Side chain substitutions in a minibinder against a bacterial DUF1330 protein

The target is a bacterial DUF1330 domain-containing protein. Its site combines an exposed, partly hydrophobic strand with an acidic loop and a helical surface. All binding effects and structures described here come from computational prediction, and none has been measured in a laboratory.

Target sequence: MIETLVGLHVVDAEVYAEYRRRMTPLLQSVGGGFRYDFEISQTLKAETPETINRLFIITFPNPKAREEFFKDSTYLEIKQALFERGVAATTIIAEYSRGSENQSEEEANSTRS

Starting minibinder, 89 residues: HHHDYSGLSKEEIQRIFEQQEDRFERIRRKLKRQEEEGDYEDEEEVERETESFKEMMEDLFRAKKKTIPLRRENLANMSFEDLYFLYQL

Predicted structure:
Amino acid sequence: MIETLVGLHVVDAEVYAEYRRRMTPLLQSVGGGFRYDFEISQTLKAETPETINRLFIITFPNPKAREEFFKDSTYLEIKQALFERGVAATTIIAEYSRGSENQSEEEANSTRS
Amino acid sequence: HHHDYSGLSKEEIQRIFEQQEDRFERIRRKLKRQEEEGDYEDEEEVERETESFKEMMEDLFRAKKKTIPLRRENLANMSFEDLYFLYQL
Repeated sequence: MIETLVGLHVVDAEVYAEYRRRMTPLLQSVGGGFRYDFEISQTLKAETPETINRLFIITFPNPKAREEFFKDSTYLEIKQALFERGVAATTIIAEYSRGSENQSEEEANSTRS
Repeated sequence: HHHDYSGLSKEEIQRIFEQQEDRFERIRRKLKRQEEEGDYEDEEEVERETESFKEMMEDLFRAKKKTIPLRRENLANMSFEDLYFLYQL
């Protein structure tokens, strides 16, 4: 799994909700998803100046699935029509791999049979 | 040396990123040597190169209303393709 922890400054909640509604099936179609998804009531500390009122971890099974999703023409139309209007700022907090160890454990376990 | 990249075309942005791959890989290799081997040769120059690169990336990201607080450990441990993907996110 490849994962990105993202903070957003959502400025139009209804537009952003529509963006999520239309992009979620496309995300699921490549095996992606959200592991955590939060509305933030208050930021107590941030090293970056932009407001963050939405915080989530978006996950993909591998880099190819992620590339296919973000290059998809239908997704790009949805992003341009909705995300760009609903979101004033995007803060990329972290990116990392997860499940490489899980896949290794799965492979090791399968050799037990 | 901050720049305003907000008026750039997609083609110009791609060319700028392509021009930075060799620079990124050079910096990444130097940072990895410091991390893994304790090789701090030219530490002051490496630090200047790293900060200059971070400033350029921050300026490019800002043009798309994105903020990425790049750190030394991020640059040492990510691929150039990952960095470009985050720009497109």

At the start, binder loop residues Lys65 and Thr67 form backbone hydrogen bonds with the target strand at Thr90 and Ile92. Binder Phe61, Ile68, Leu86 and Leu89 gather around target Ile92, while binder Phe85 lies against target Arg66 and Phe70. Salt bridges join binder Arg71 to target Glu47 and binder Asp82 to target Arg66. Each variant is made from, and compared with, the best design so far.

Computed for F85M: essentially unaltered binding to the target. In the binder's third helix, methionine keeps the ring's contact with target Phe70 and trades target Arg66 for Glu67. A flexible hydrophobic side chain appears able to stand in here, but without a gain, Phe85 stays.

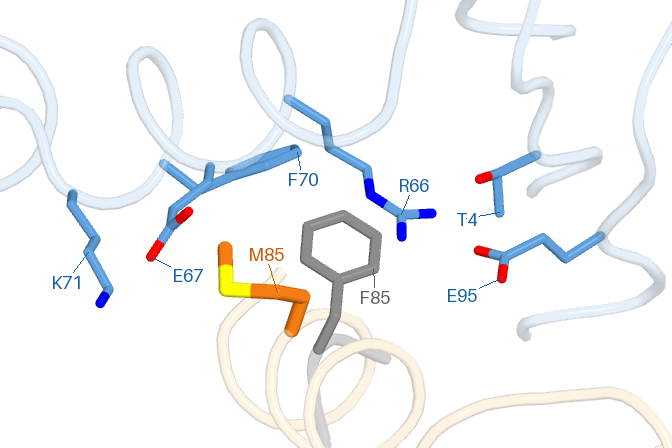
F85M, with the old side chain in gray, the new one in orange, and target residues including Arg66, Glu67 and Phe70 in blue. Throughout, dashed lines are the polar contacts of just the one model drawn; the text follows the consensus of the predictions, so the two can differ.

The binder is altered by E25Y/M57I, and its predicted grip tightens. Binder Glu25 in the first helix has no lasting target contact, whereas tyrosine rests against target Glu67 and hydrogen bonds to it. Position 57 in the second helix stays off the target, and binder Lys66 gains contact with target Thr90. Either the tyrosine or altered packing within the binder could be responsible, and both substitutions are carried forward.

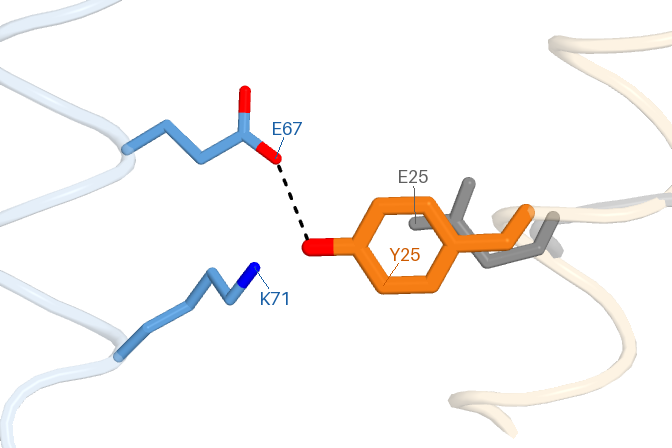
E25Y near target Glu67 and Lys71, with the old binder overlaid on the new pose.

On the matter of Q88E, predicted binding suffers. Binder residue 88, in the third helix, keeps its backbone hydrogen bond to target Lys79 but leaves target Phe70. The binder shifts, gaining some strand packing while its Tyr25 and Arg28 lose their bonds to target Glu67 and its Lys10 loses one to target Glu84. Added negative charge may be unwelcome near Glu67. Gln88 stays.

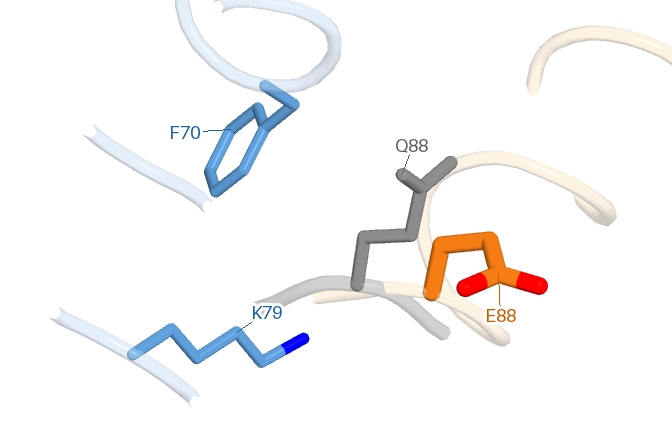
Q88E beside target Phe70 and Lys79.

With R28F, modelled binding comes out weaker than for the best design so far. Arg28, in the binder's first helix, forms a salt bridge with target Glu67, and phenylalanine finds no replacement partner. Binder Tyr25 also loses its hydrogen bond to that glutamate. Losing these polar links plausibly accounts for the decline, and the substitution is dropped.

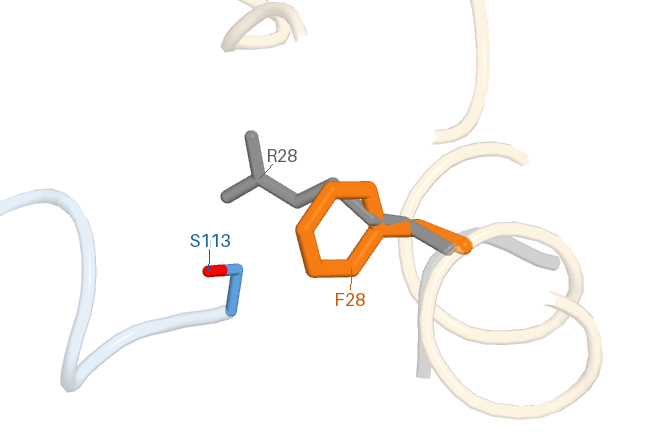
R28F with target Ser113, the old binder overlaid on the new pose.

For E73F, the computed result is tighter binding. The glutamate in the binder's loop has no stable partner, but phenylalanine lies against target Ile92, Ile93 and Ala94. Binder Thr67 gains packing and binder Arg71 pairs with target Glu47, although the links from binder Tyr25 and Arg28 to target Glu67 disappear. Covering more of the hydrophobic strand seems to outweigh those losses. Phe73 is carried forward.

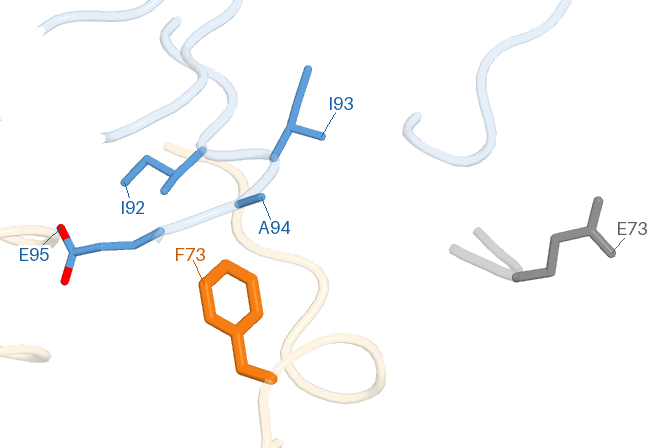
E73F beside target Ile92, Ile93, Ala94 and Glu95, with the old binder overlaid on the new pose.

Altering the binder by I13K greatly loosens its predicted grip. Neither side chain at this first-helix position holds a contact with the target, so the interface does not explain the loss. A charge may disturb the binder's own hydrophobic packing. Ile13 stays.

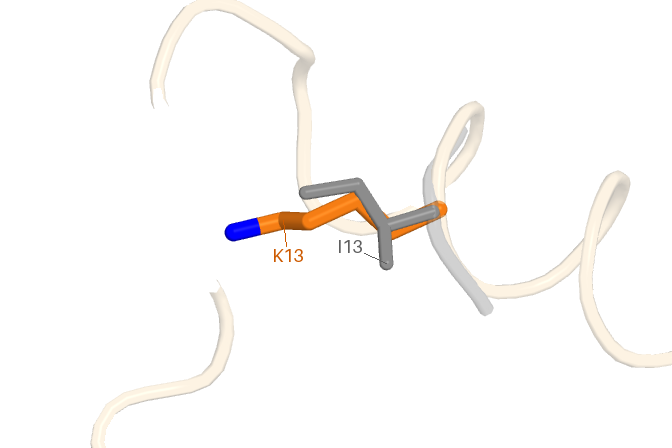
I13K, with the old binder overlaid on the new pose and no target residue near enough to draw.

As for F73W/L89F, binding is predicted to suffer. Binder Trp73 keeps the strand contacts, reaches target Glu95 and hydrogen bonds to the backbone of target Ile93. At the binder's end, Phe89 retains target Phe70 and Lys79 but exchanges Ile92 for Val6 and Ile58. The larger side chains may fit less comfortably despite their added contacts, though neither can be blamed individually. The pair is dropped.

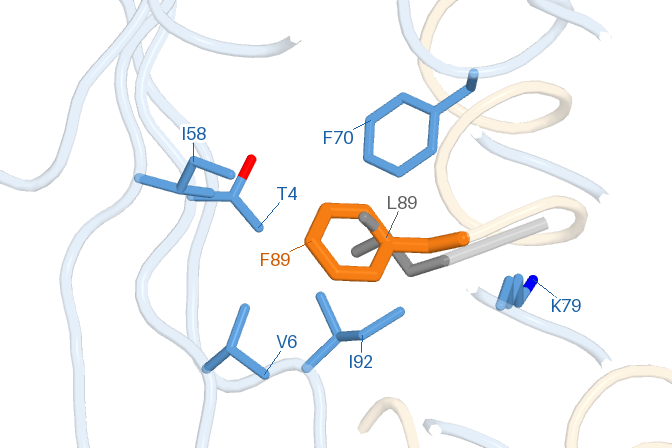
L89F among target Val6, Ile58, Phe70, Lys79 and Ile92.

With R71N, predicted binding comes out far weaker than for the best design so far. Arg71 in the binder's loop pairs with target Glu47, and the variant cannot be placed reliably on the target. Asparagine is shorter and neutral, suggesting that reach, charge or both matter here. Arg71 stays.

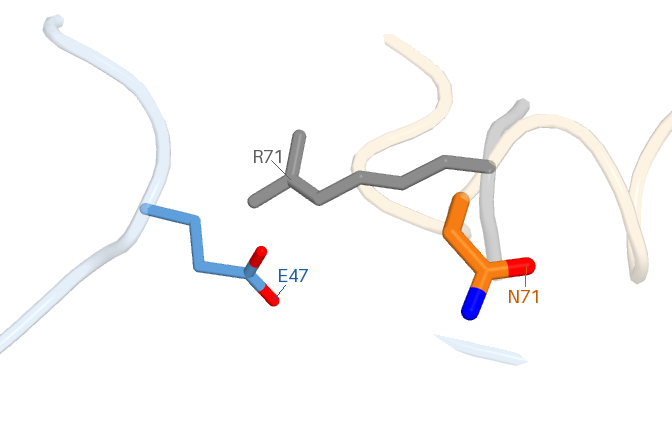
R71N with target Glu47.

Computed for K10S: about the same binding. Serine gives up the salt bridge between the binder's first-helix Lys10 and target Glu84, and forms nothing lasting in its place. That bridge appears dispensable, as solvent-exposed charge pairs often are. The substitution is not adopted.

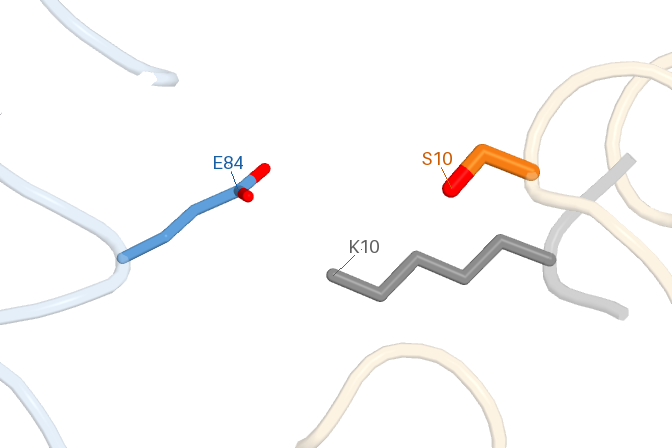
K10S with target Glu84.

The binder is altered by K66R/I68V, and its expected grip is much loosened. Beforehand, binder Lys66 sits near the similarly charged target Lys79, and binder Ile68 touches target Ile92. Afterward, no dependable arrangement emerges. Arginine preserves the possible repulsion while valine shortens a hydrophobic contact, and either could unsettle the loop. Neither is kept.

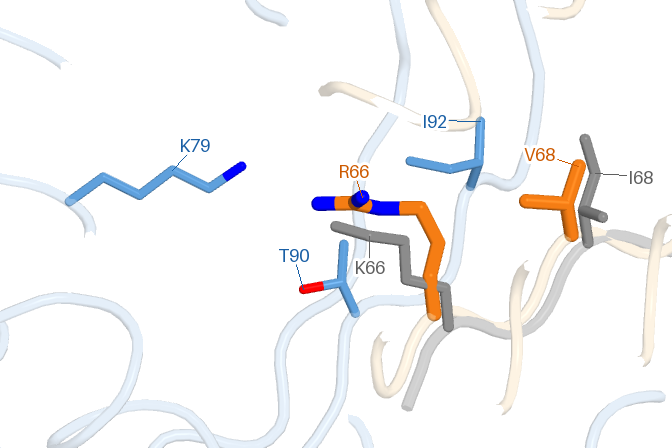
K66R/I68V with target Lys79, Thr90 and Ile92.

In the case of R71Q/F85Y, predicted binding suffers badly, and the binder's placement becomes uncertain. Glutamine removes the charge that pairs with target Glu47, while tyrosine adds a hydroxyl to the ring resting on target Arg66. The R71N result suggests that losing arginine could suffice, but tyrosine's share is unknown. Both are discarded.

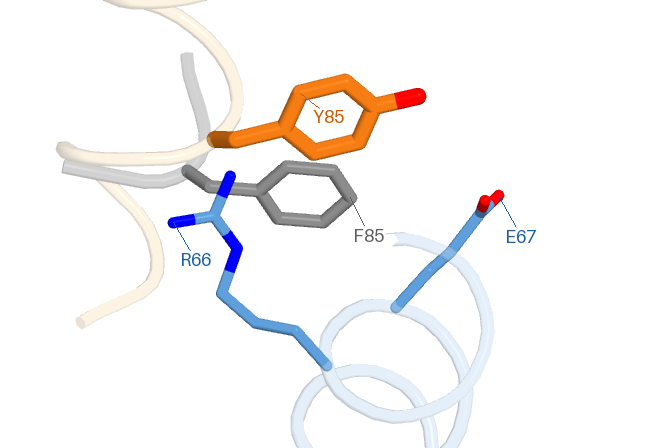
F85Y with target Arg66 and Glu67.

With T67V, computed binding comes out far weaker than for the best design so far. Binder Thr67 nestles against target Thr48 and Thr91 while its backbone pairs with the target strand. Valine is similar in size but swaps the hydroxyl for a methyl group. The hydroxyl may suit this polar spot, though the variant yields no trustworthy complex to confirm it. Thr67 stays.

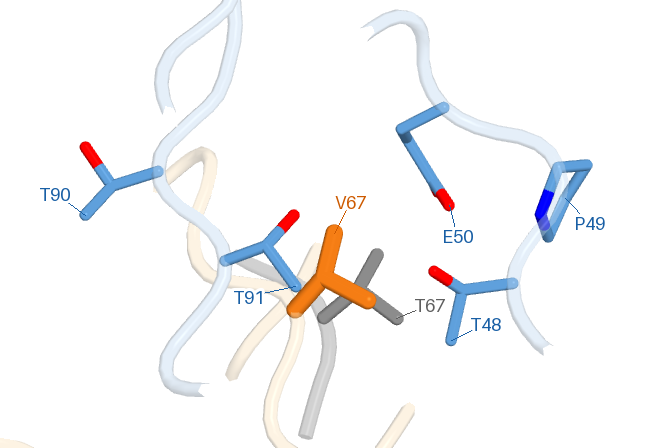
T67V among target Thr48, Glu50, Thr90 and Thr91.

For Q88R, the computed result is roughly unchanged binding. Binder Arg88 keeps the backbone hydrogen bond to target Lys79 and adds a salt bridge to target Glu67. The cost of ordering and desolvating a long side chain may cancel that benefit, and the substitution is not adopted.

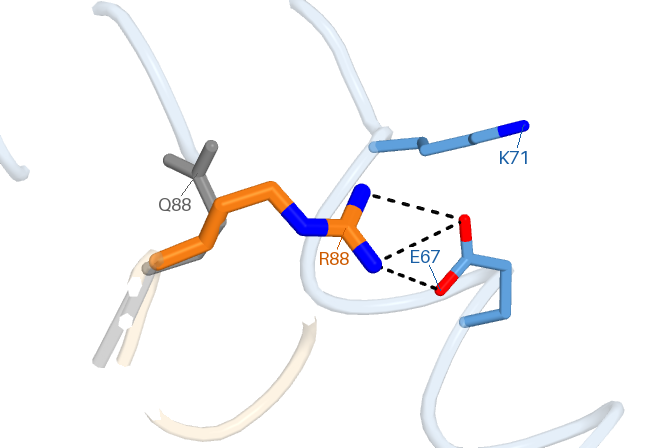
Q88R near target Glu67 and Lys71.

Altering the binder by F61V/D82P sharply loosens its modelled grip. Phe61 in the binder's second helix covers target Ile92, and Asp82 in its third pairs with target Arg66. The variant has no reliable docking position. Valine offers less surface, while proline removes the charge and may distort the helix, but their effects cannot be separated. Neither is kept.

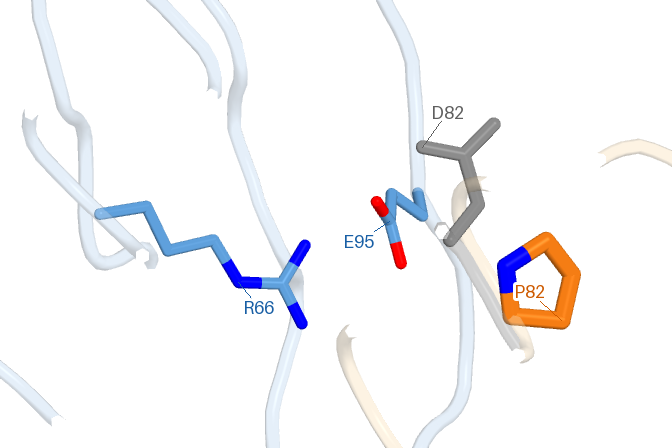
D82P with target Arg66 and Glu95.

On the matter of F73D, predicted binding suffers heavily. Aspartate loses the ring's contacts with target Ile92, Ile93 and Ala94. The binder shifts, its Thr67 leaving target Thr91 and its Arg72 losing a salt bridge to target Glu47, although its Leu89 reaches target Thr4. As with the original glutamate, an acid seems poorly suited to this hydrophobic stretch. Phe73 stays.

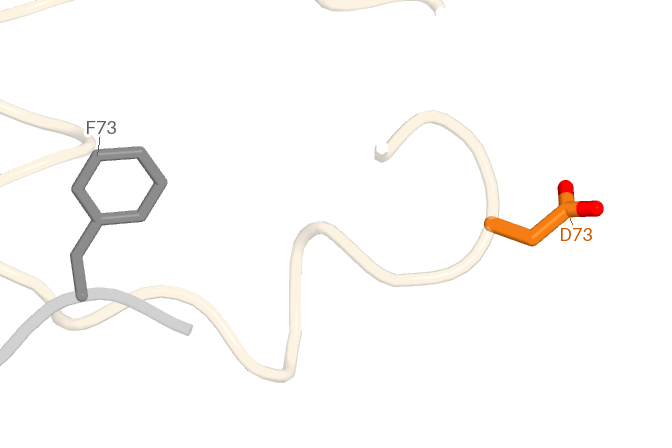
F73D, with the old binder overlaid on the new pose and no target residue near enough to draw.

With K66V/F73D, expected binding comes out far weaker than for the best design so far, and no credible complex forms. Valine removes a positive charge near target Lys79, but aspartate again removes the ring from the target strand. Since F73D alone is so damaging, this says little about valine. The pair is dropped.

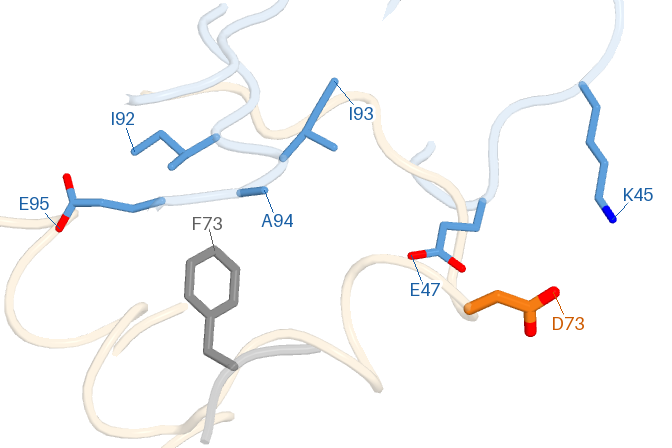
F73D near target Glu47, Ile92, Ile93 and Ala94, with the variant overlaid on the earlier design's pose.

Computed for F85N: much weaker binding to the target. Binder Phe85 rests on target Arg66, whereas asparagine only grazes target Arg66 and Glu67. Given that methionine is tolerated, the position appears to need hydrophobic bulk more than an aromatic ring. Phe85 stays.

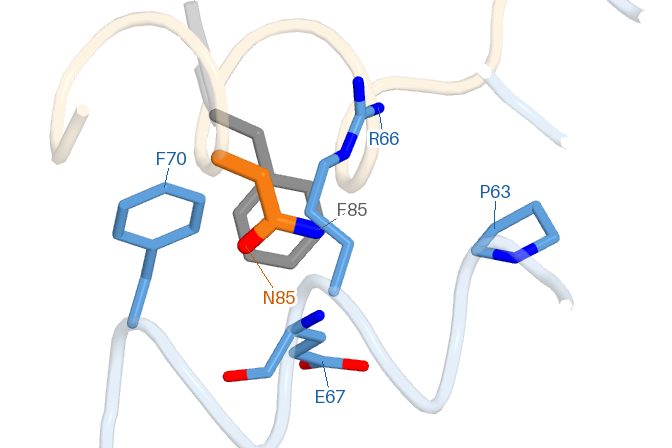
F85N among target Pro63, Arg66, Glu67 and Phe70.

The binder is altered by Q88N, and its predicted grip tightens. Both amides make the same backbone hydrogen bond to target Lys79, so the contacts offer no clear explanation. A shorter neutral side chain may simply sit more easily at the end of the helix. Asn88 is carried forward.

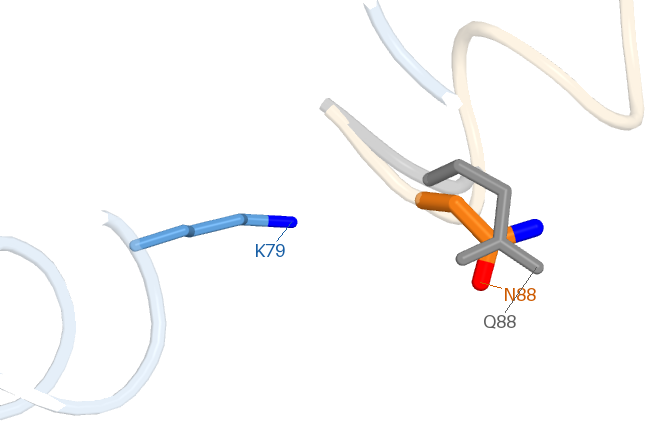
Q88N beside target Lys79.

The best design overall carries E25Y/M57I/E73F/Q88N. It is predicted to bind far better than the starting design, and its interface is modelled with confidence.

Final sequence: HHHDYSGLSKEEIQRIFEQQEDRFYRIRRKLKRQEEEGDYEDEEEVERETESFKEMIEDLFRAKKKTIPLRRFNLANMSFEDLYFLYNL

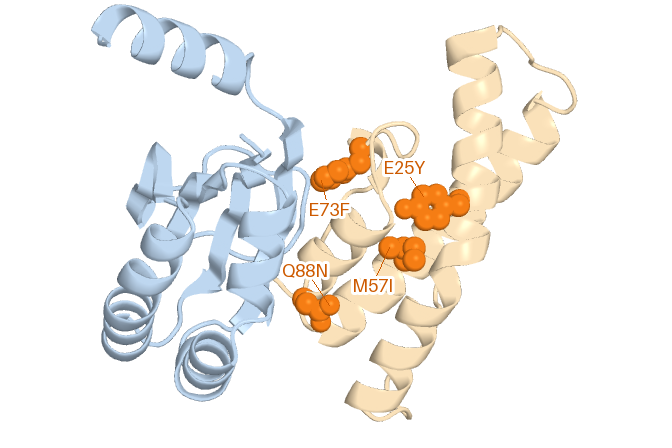
The final complex, with the target in pale blue, the binder in pale orange and the side chains that differ from the start as orange spheres.

The predictions favor a binder that pairs its backbone with the target strand at Thr90 and Ile92 and covers the adjoining surface with hydrophobic side chains. Binder Lys65 and Thr67 supply the pairing, with threonine strongly preferred to valine at 67. Binder Phe61, Ile68, Leu86 and Leu89 surround target Ile92, and binder Phe73 extends that cover to target Ile93 and Ala94. Binder position 85 needs a sizeable hydrophobic residue facing target Arg66 and Phe70.

Around this core, the predictions favor binder Arg71 opposite target Glu47, which binder Arg72 also engages, and a short neutral amide at binder position 88. Binder Asp82 pairs with target Arg66, though its contribution is never isolated. Binder Tyr25 and Ile57 are supported only as a pair, and neither holds a target contact in the final complex.

The substitutions to avoid in the binder are acids at 73 or 88, a small polar residue at 85, loss of arginine at 71, and lysine at 13, even though that position lies off the interface. Enlarging 73 and 89 together also lowers predicted binding, so the predictions favor a close fit around target Ile92 over simply adding bulk or contacts.